Biochemist: The target is an RNHCP domain-containing protein from an unclassified Chloroflexota bacterium, possibly just one domain of it, and the binder is a nanobody.

Target sequence: MSACKAIMQPIGLTMKRRKNKYGAWSFGELMLIHCCNDCGKISINRIAADDLVEKLMELFSESLSLSVNTRKLLERIGIDILQEEHAKLVVCQLQGVCQH

Starting nanobody: QVQLQESGGGLVQPGGSLRLSCAASGSVSSIQWMGWYRQVPGKERELVATILKSGTTRFADSARGRFTISRGNAKNTVYLQMNNLKPEDTAVYYCWSFTGGPRPRDTWGQGTQVTVSS

Where is the site?

Structural biologist: It spans the target's helices from Lys55 to Ile77, a loop between them at Leu66 and Ser67, a strand from Gln9 to Ile11, and the stretch from Cys35 to Gly40. Numbering is sequential along each chain, with no antibody scheme. All structures and all verdicts on binding here are computed, not measured. Each trial mutates the baseline, the best design so far.

Biochemist: Suppose someone swaps in Gly100Leu/Gly101Ile in CDR3. Is that an upgrade?

Structural biologist: No, a predicted downgrade. Leu100 reaches target Gln9, Cys35 and Asn37, but position 101 loses its backbone hydrogen bond to target Pro10. Bulky residues may deny the loop a shape that glycines allow.

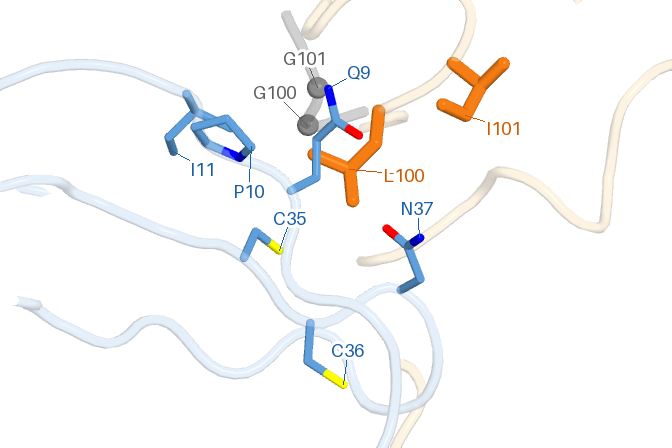
Gly100Leu/Gly101Ile near target Gln9, Pro10 and Cys35, with old side chains gray, new ones orange and target residues blue. Each close-up shows one of several predicted models, with close polar atoms joined by dashes; the text counts only contacts that most of the models share.

Biochemist: Characterise the outcome of Gln32Leu in CDR1.

Structural biologist: Improved binding is predicted, and this becomes the baseline. Glutamine hydrogen-bonds to target Cys35 and Asn37; leucine simply rests against Cys35. Meanwhile binder Gly101 gains a bond to target Gln9, and binder Pro104 reaches target Leu59. A nonpolar side chain may suit this spot, where burying an amide costs its bonds to water.

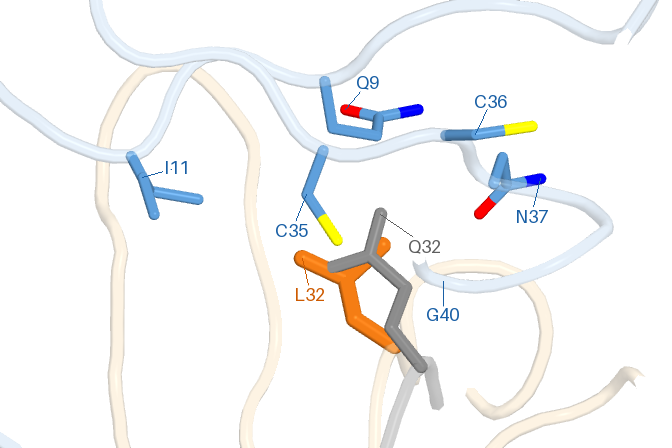
Gln32Leu beside target Cys35 and Asn37.

Biochemist: Will Pro104Ile in CDR3 let the binder engage more strongly?

Structural biologist: No, less strongly, by prediction. Proline lies against target Ile11, Leu59, Glu62, Ser63 and Leu66, while isoleucine keeps only Ile11 and Leu66. Binder Gly101 also loses its bond to target Pro10. In this version of the loop, proline's rigidity may help.

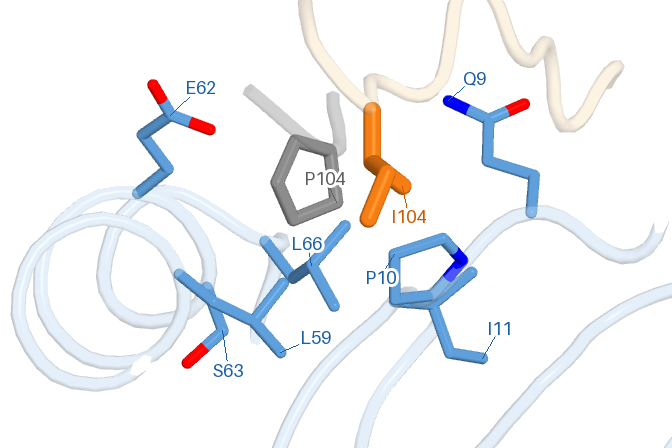
Pro104Ile with target Ile11, Leu59, Glu62, Ser63 and Leu66.

Biochemist: Would Phe98Gly in CDR3 be a step up?

Structural biologist: No, a large predicted step down, with no reliable placement of the binder. The ring covers target Ile11, Leu66 and Thr70, and removing it probably leaves a hole in the hydrophobic core of the interface.

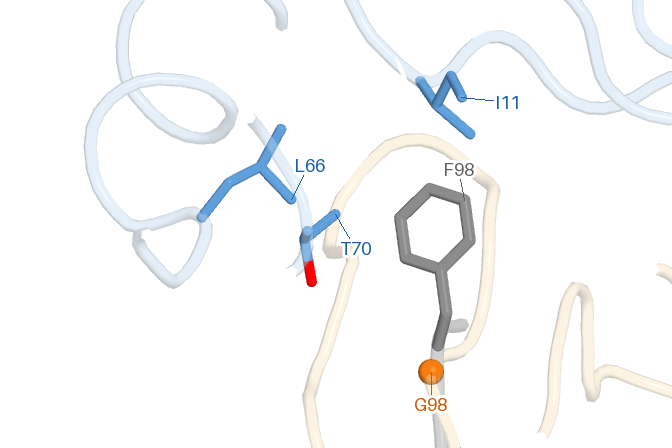
Phe98Gly with target Ile11, Leu66 and Thr70.

Biochemist: How does Ser30Gln/Arg105Tyr fare?

Structural biologist: Predicted binding is badly impaired. Position 30 in CDR1 makes no lasting contact either way. In CDR3, tyrosine lies along target Glu62, Ser63 and Leu66 but gives up arginine's salt bridge and hydrogen bond to Glu62. The lost charge pair is the likelier cause, though it isn't isolated.

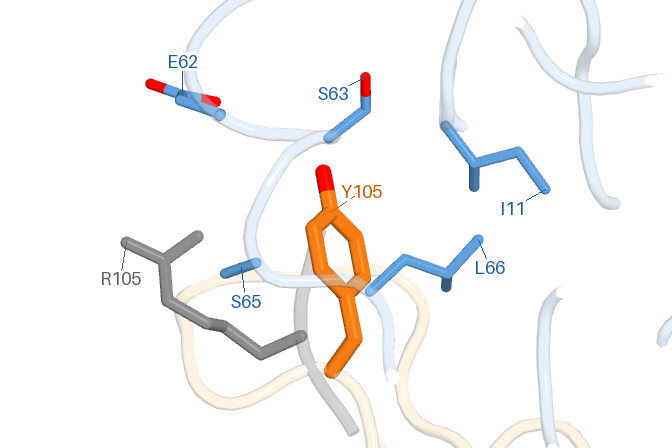
Arg105Tyr near target Glu62, Ser63 and Leu66.

Biochemist: Will Asp106Glu in CDR3 strengthen the hold?

Structural biologist: No, the predicted hold is far weaker, and the binder's position becomes uncertain. Aspartate hydrogen-bonds to target Ser67, including its backbone, and to Thr70. Glutamate keeps the charge, but its extra carbon probably overshoots those partners.

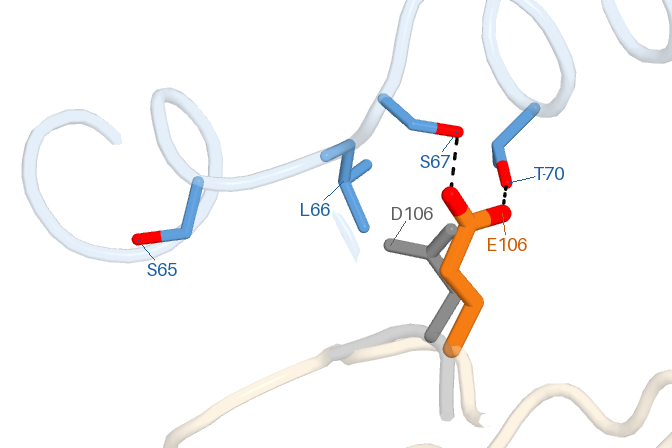
Asp106Glu beside target Ser67 and Thr70.

Biochemist: Suppose we take Trp33Met/Arg58Gly, in CDR1 and CDR2. An upgrade?

Structural biologist: No, a large predicted downgrade. Tryptophan covers target Ile42, Leu73, Leu74 and Ile77 and hydrogen-bonds to the Gly40 backbone. Methionine only grazes the patch, and Gly58 drops arginine's contact with target Ile77. Both mutations uncover hydrophobic surface, so either could be responsible.

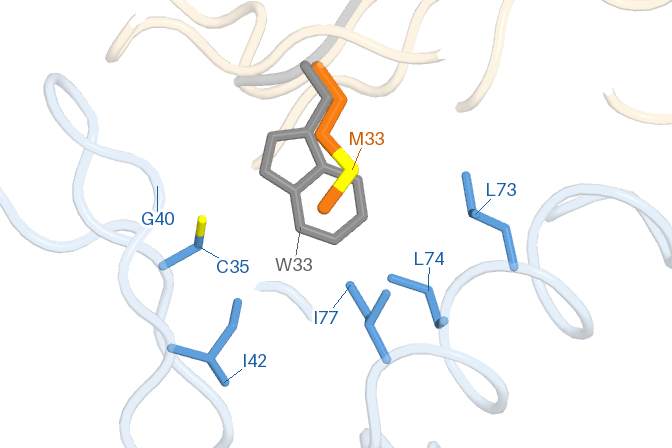
Trp33Met with target Gly40, Ile42, Leu73, Leu74 and Ile77.

Biochemist: Characterise Asp106Leu.

Structural biologist: Severely impaired binding is predicted. The binder adopts a different pose, with Leu106 against target Ala87 and Lys88. Leucine's side chain cannot hydrogen-bond to target Ser67 or Thr70. Taken with glutamate, this suggests the position needs both polarity and a short reach.

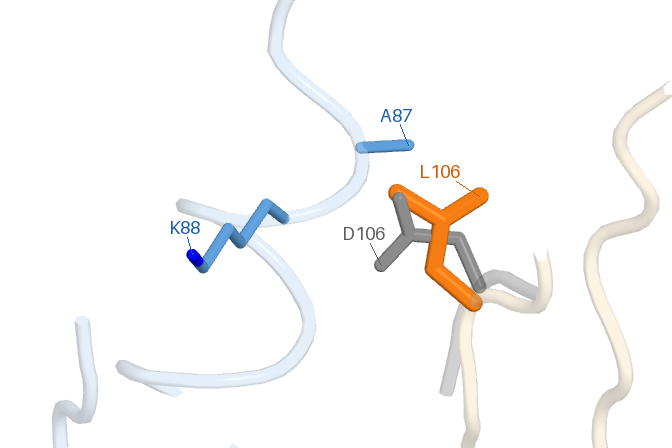
Asp106Leu near target Ala87 and Lys88, with the old binder laid onto the new pose.

Biochemist: Will Ile31Asp/Phe98Val make it engage more strongly?

Structural biologist: No, far less strongly in the prediction, which finds no trustworthy complex. Ile31 in CDR1 has no stable target contact to lose, though a charge there might disturb the loop. Valine is probably too small to span target Ile11, Leu66 and Thr70, but the effects can't be separated.

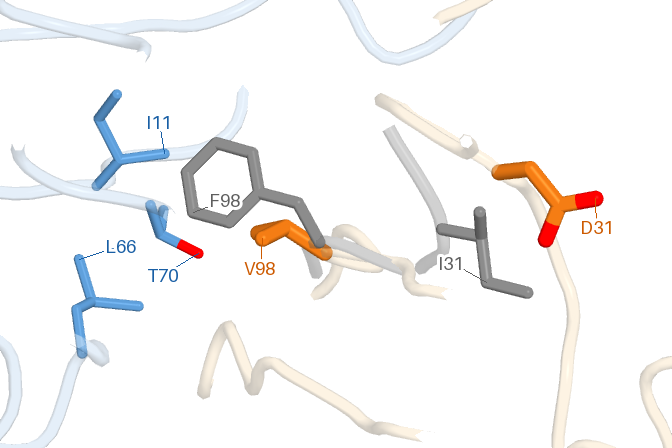
Phe98Val and Ile31Asp laid onto the earlier design's pose, with target Ile11, Leu66 and Thr70.

Biochemist: Is Leu32Ala an upgrade?

Structural biologist: No, a predicted downgrade. Leucine sits against target Cys35, whereas alanine only skims Cys35, Cys36 and Gly40. Being nonpolar seems insufficient without the length to fill the space.

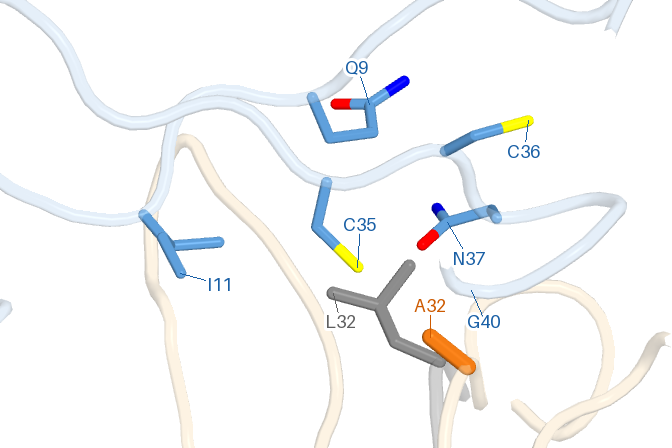
Leu32Ala near target Cys35, Cys36 and Gly40.

Biochemist: What is the outcome of Ser29Ala in CDR1?

Structural biologist: Predicted binding is essentially unchanged, so serine stays. Both residues merely brush target Asn37, and the hydroxyl appears to add little.

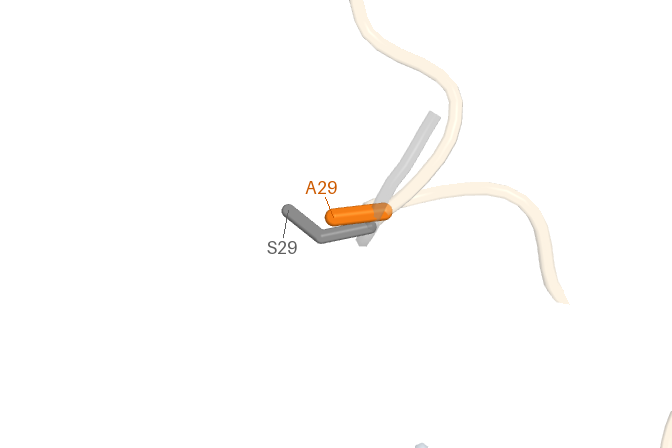
Ser29Ala, with no target residue close enough to be drawn.

Biochemist: Will Leu52Gln in CDR2 bind more strongly?

Structural biologist: No, about as strongly, by prediction, and leucine stays. Either side chain leans on target Gly40, so this contact seems indifferent to polarity.

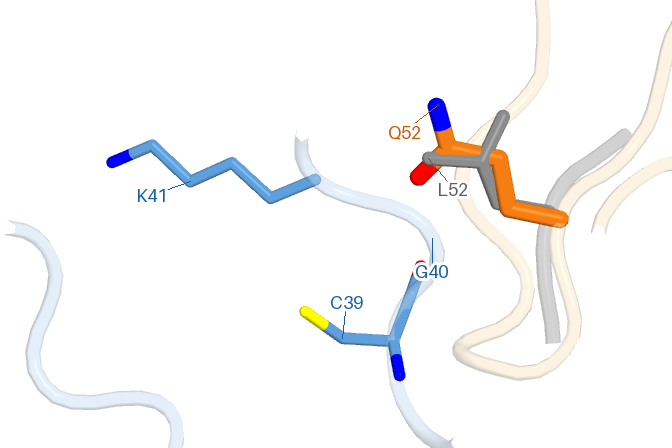
Leu52Gln beside target Cys39, Gly40 and Lys41.

Biochemist: Suppose CDR3 gets Phe98Tyr/Arg103Gln. Is that a gain?

Structural biologist: No, a large predicted loss, with no dependable binding position. Tyrosine may force a hydroxyl into the largely nonpolar space by target Ile11, Leu66 and Thr70. Glutamine removes a positive charge beside target Glu62. Either could matter.

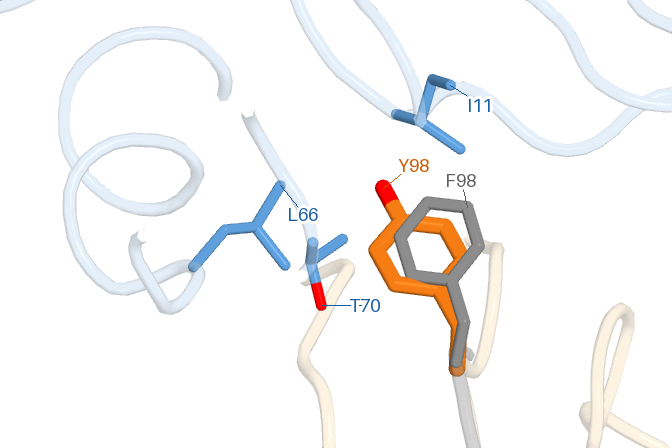
Phe98Tyr laid onto the earlier design's pose, with target Ile11, Leu66 and Thr70.

Biochemist: Characterise Lys53Gln/Pro102Tyr, in CDR2 and CDR3.

Structural biologist: Improved predicted binding, and the pair joins the baseline. Proline hardly reaches the target, whereas Tyr102 lies against target Pro10, Lys55 and Leu59. Gln53 trades lysine's backbone bond to target Asn37 and contact with Asp38 for side-by-side contact with Asn37. Binder Trp33 loses its bond to target Gly40 but reaches Cys35. The surface tyrosine covers is a plausible source of the gain, though neither mutation is tested alone.

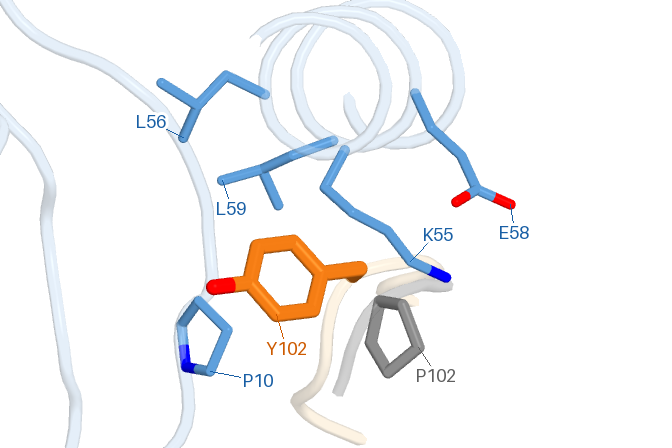
Pro102Tyr with target Pro10, Lys55 and Leu59.

Biochemist: Will Gly100Leu on its own give stronger engagement?

Structural biologist: No, much weaker predicted engagement, and no convincing complex. Glycine makes only glancing contact with target Gln9, Pro10 and Ile11, so its value probably lies in its small size or backbone freedom. That fits the earlier paired trial too.

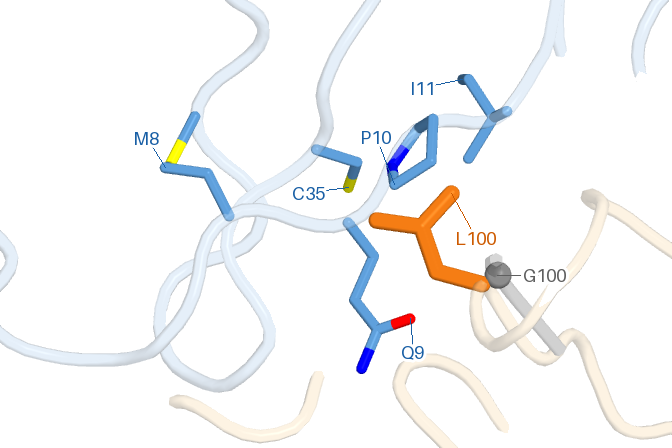
Gly100Leu laid onto the earlier design's pose, near target Gln9, Pro10 and Ile11.

Biochemist: Would Ser30Arg be an upgrade?

Structural biologist: No, more of a wash in the prediction, so serine stays. Arginine reaches target Gln9, which serine only brushes, but binder Ser54 loses a hydrogen bond and contact with target Asp38. These may cancel out.

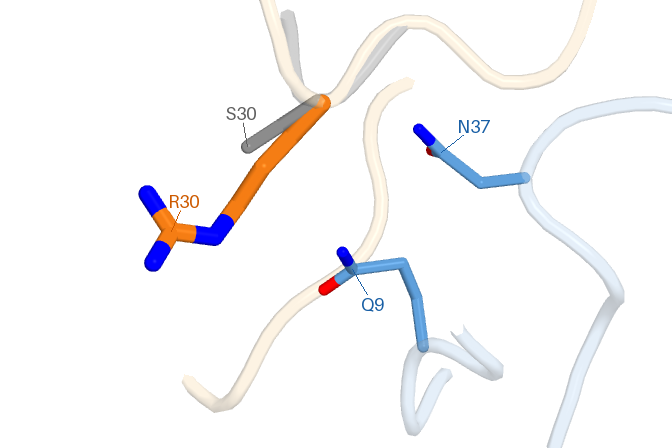
Ser30Arg near target Gln9 and Asn37.

Biochemist: How does Ile31Phe/Gly101Pro come out?

Structural biologist: Predicted binding is greatly impaired, and the binder can't be placed with confidence. Ile31 only grazes target Asn37, but Gly101's backbone hydrogen-bonds to target Gln9 and Pro10. Proline lacks a backbone NH and restricts the chain, making it the likelier culprit, though Phe31 may contribute.

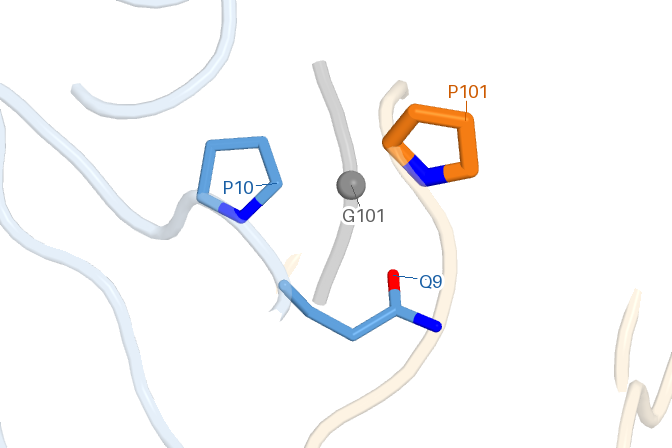
Gly101Pro laid onto the earlier design's pose, beside target Gln9 and Pro10.

Biochemist: Will Leu32Phe/Gly101His tighten binding?

Structural biologist: No, predicted binding is far looser. Phe32 keeps target Cys35 but exchanges Gln9 and Asn37 for Ile11. His101 keeps the backbone bond to target Pro10 and loses the one to Gln9. Binder Trp33 also slips off target Cys35 and Leu74. The rings may crowd this region, but neither can be blamed alone.

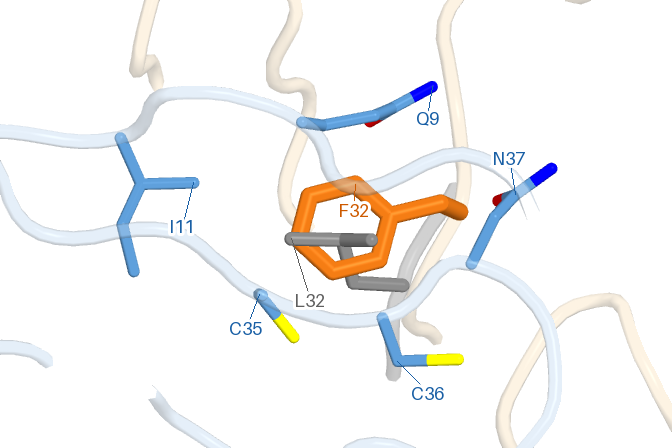
Leu32Phe with target Gln9, Ile11, Cys35 and Asn37.

Biochemist: Suppose someone swaps in Val28Ile/Pro104Ile. An upgrade?

Structural biologist: Yes, a predicted upgrade, and it becomes the baseline. Position 28 in CDR1 stays clear of the target. Ile104 keeps proline's contacts with target Ile11, Leu59, Glu62 and Ser63 and adds Leu66. Earlier, Pro104Ile alone shed contacts and fared worse. Nearby binder Tyr102 may now hold the loop so that isoleucine fits, but Gln53 and Ile28 also differ, so the cause is unsettled.

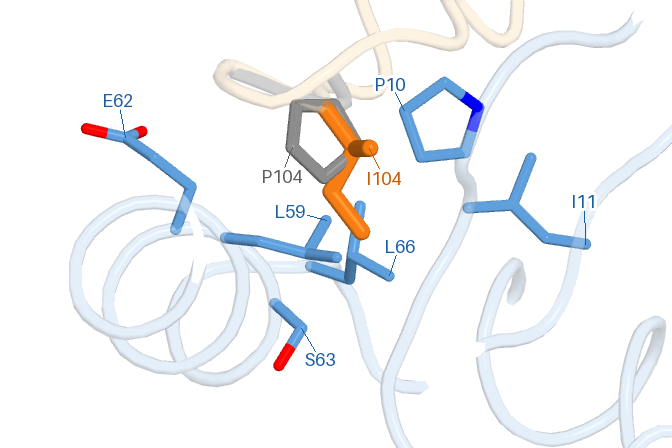
Pro104Ile with target Ile11, Leu59, Glu62, Ser63 and Leu66.

Biochemist: Which design is best overall?

Structural biologist: That one, carrying Val28Ile/Gln32Leu/Lys53Gln/Pro102Tyr/Pro104Ile. It is predicted to bind far better than the start, with a confidently modelled interface.

Final nanobody: QVQLQESGGGLVQPGGSLRLSCAASGSISSILWMGWYRQVPGKERELVATILQSGTTRFADSARGRFTISRGNAKNTVYLQMNNLKPEDTAVYYCWSFTGGYRIRDTWGQGTQVTVSS

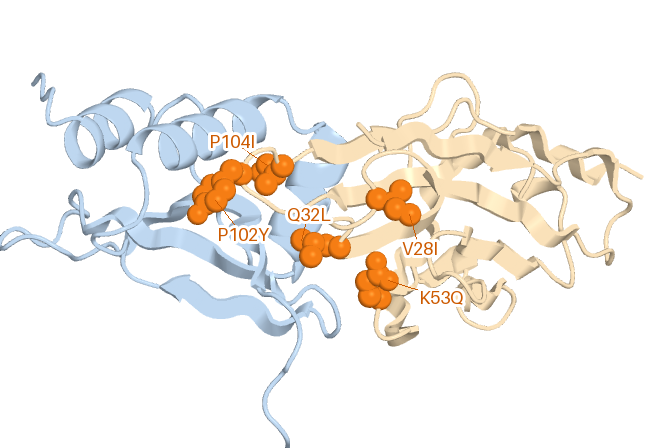
The whole final complex, with the target pale blue, the binder pale orange and side chains that differ from the start as orange spheres.

Biochemist: So what does this target want from a binder?

Structural biologist: The predictions favor a hydrophobic centre. Binder Phe98 covers target Ile11, Leu66, Thr70 and Leu74, Trp33 covers the patch around target Leu73 and Ile77, and a medium-sized nonpolar Leu32 meets target Cys35. The best design extends this over target Leu59 with Tyr102 and Ile104, although isoleucine's benefit appears to depend on context.

Around that centre they favor well-placed polar groups: a short Asp106 for target Ser67 and Thr70, and Arg103 and Arg105 for target Glu58 and Glu62. Binder framework residues Tyr37, Glu44 and Arg45, never mutated here, meet target Asn69 and Lys72. Glycines at binder positions 100 and 101 seem to let CDR3 bond to the target strand, while positions 29, 30 and 52 each tolerate a substitution.

They argue against shrinking Phe98 or Leu32, lengthening Asp106 or making it nonpolar, and adding bulk at position 100. On the weaker evidence of paired mutations, Trp33, Gly101 and both CDR3 arginines are also best kept.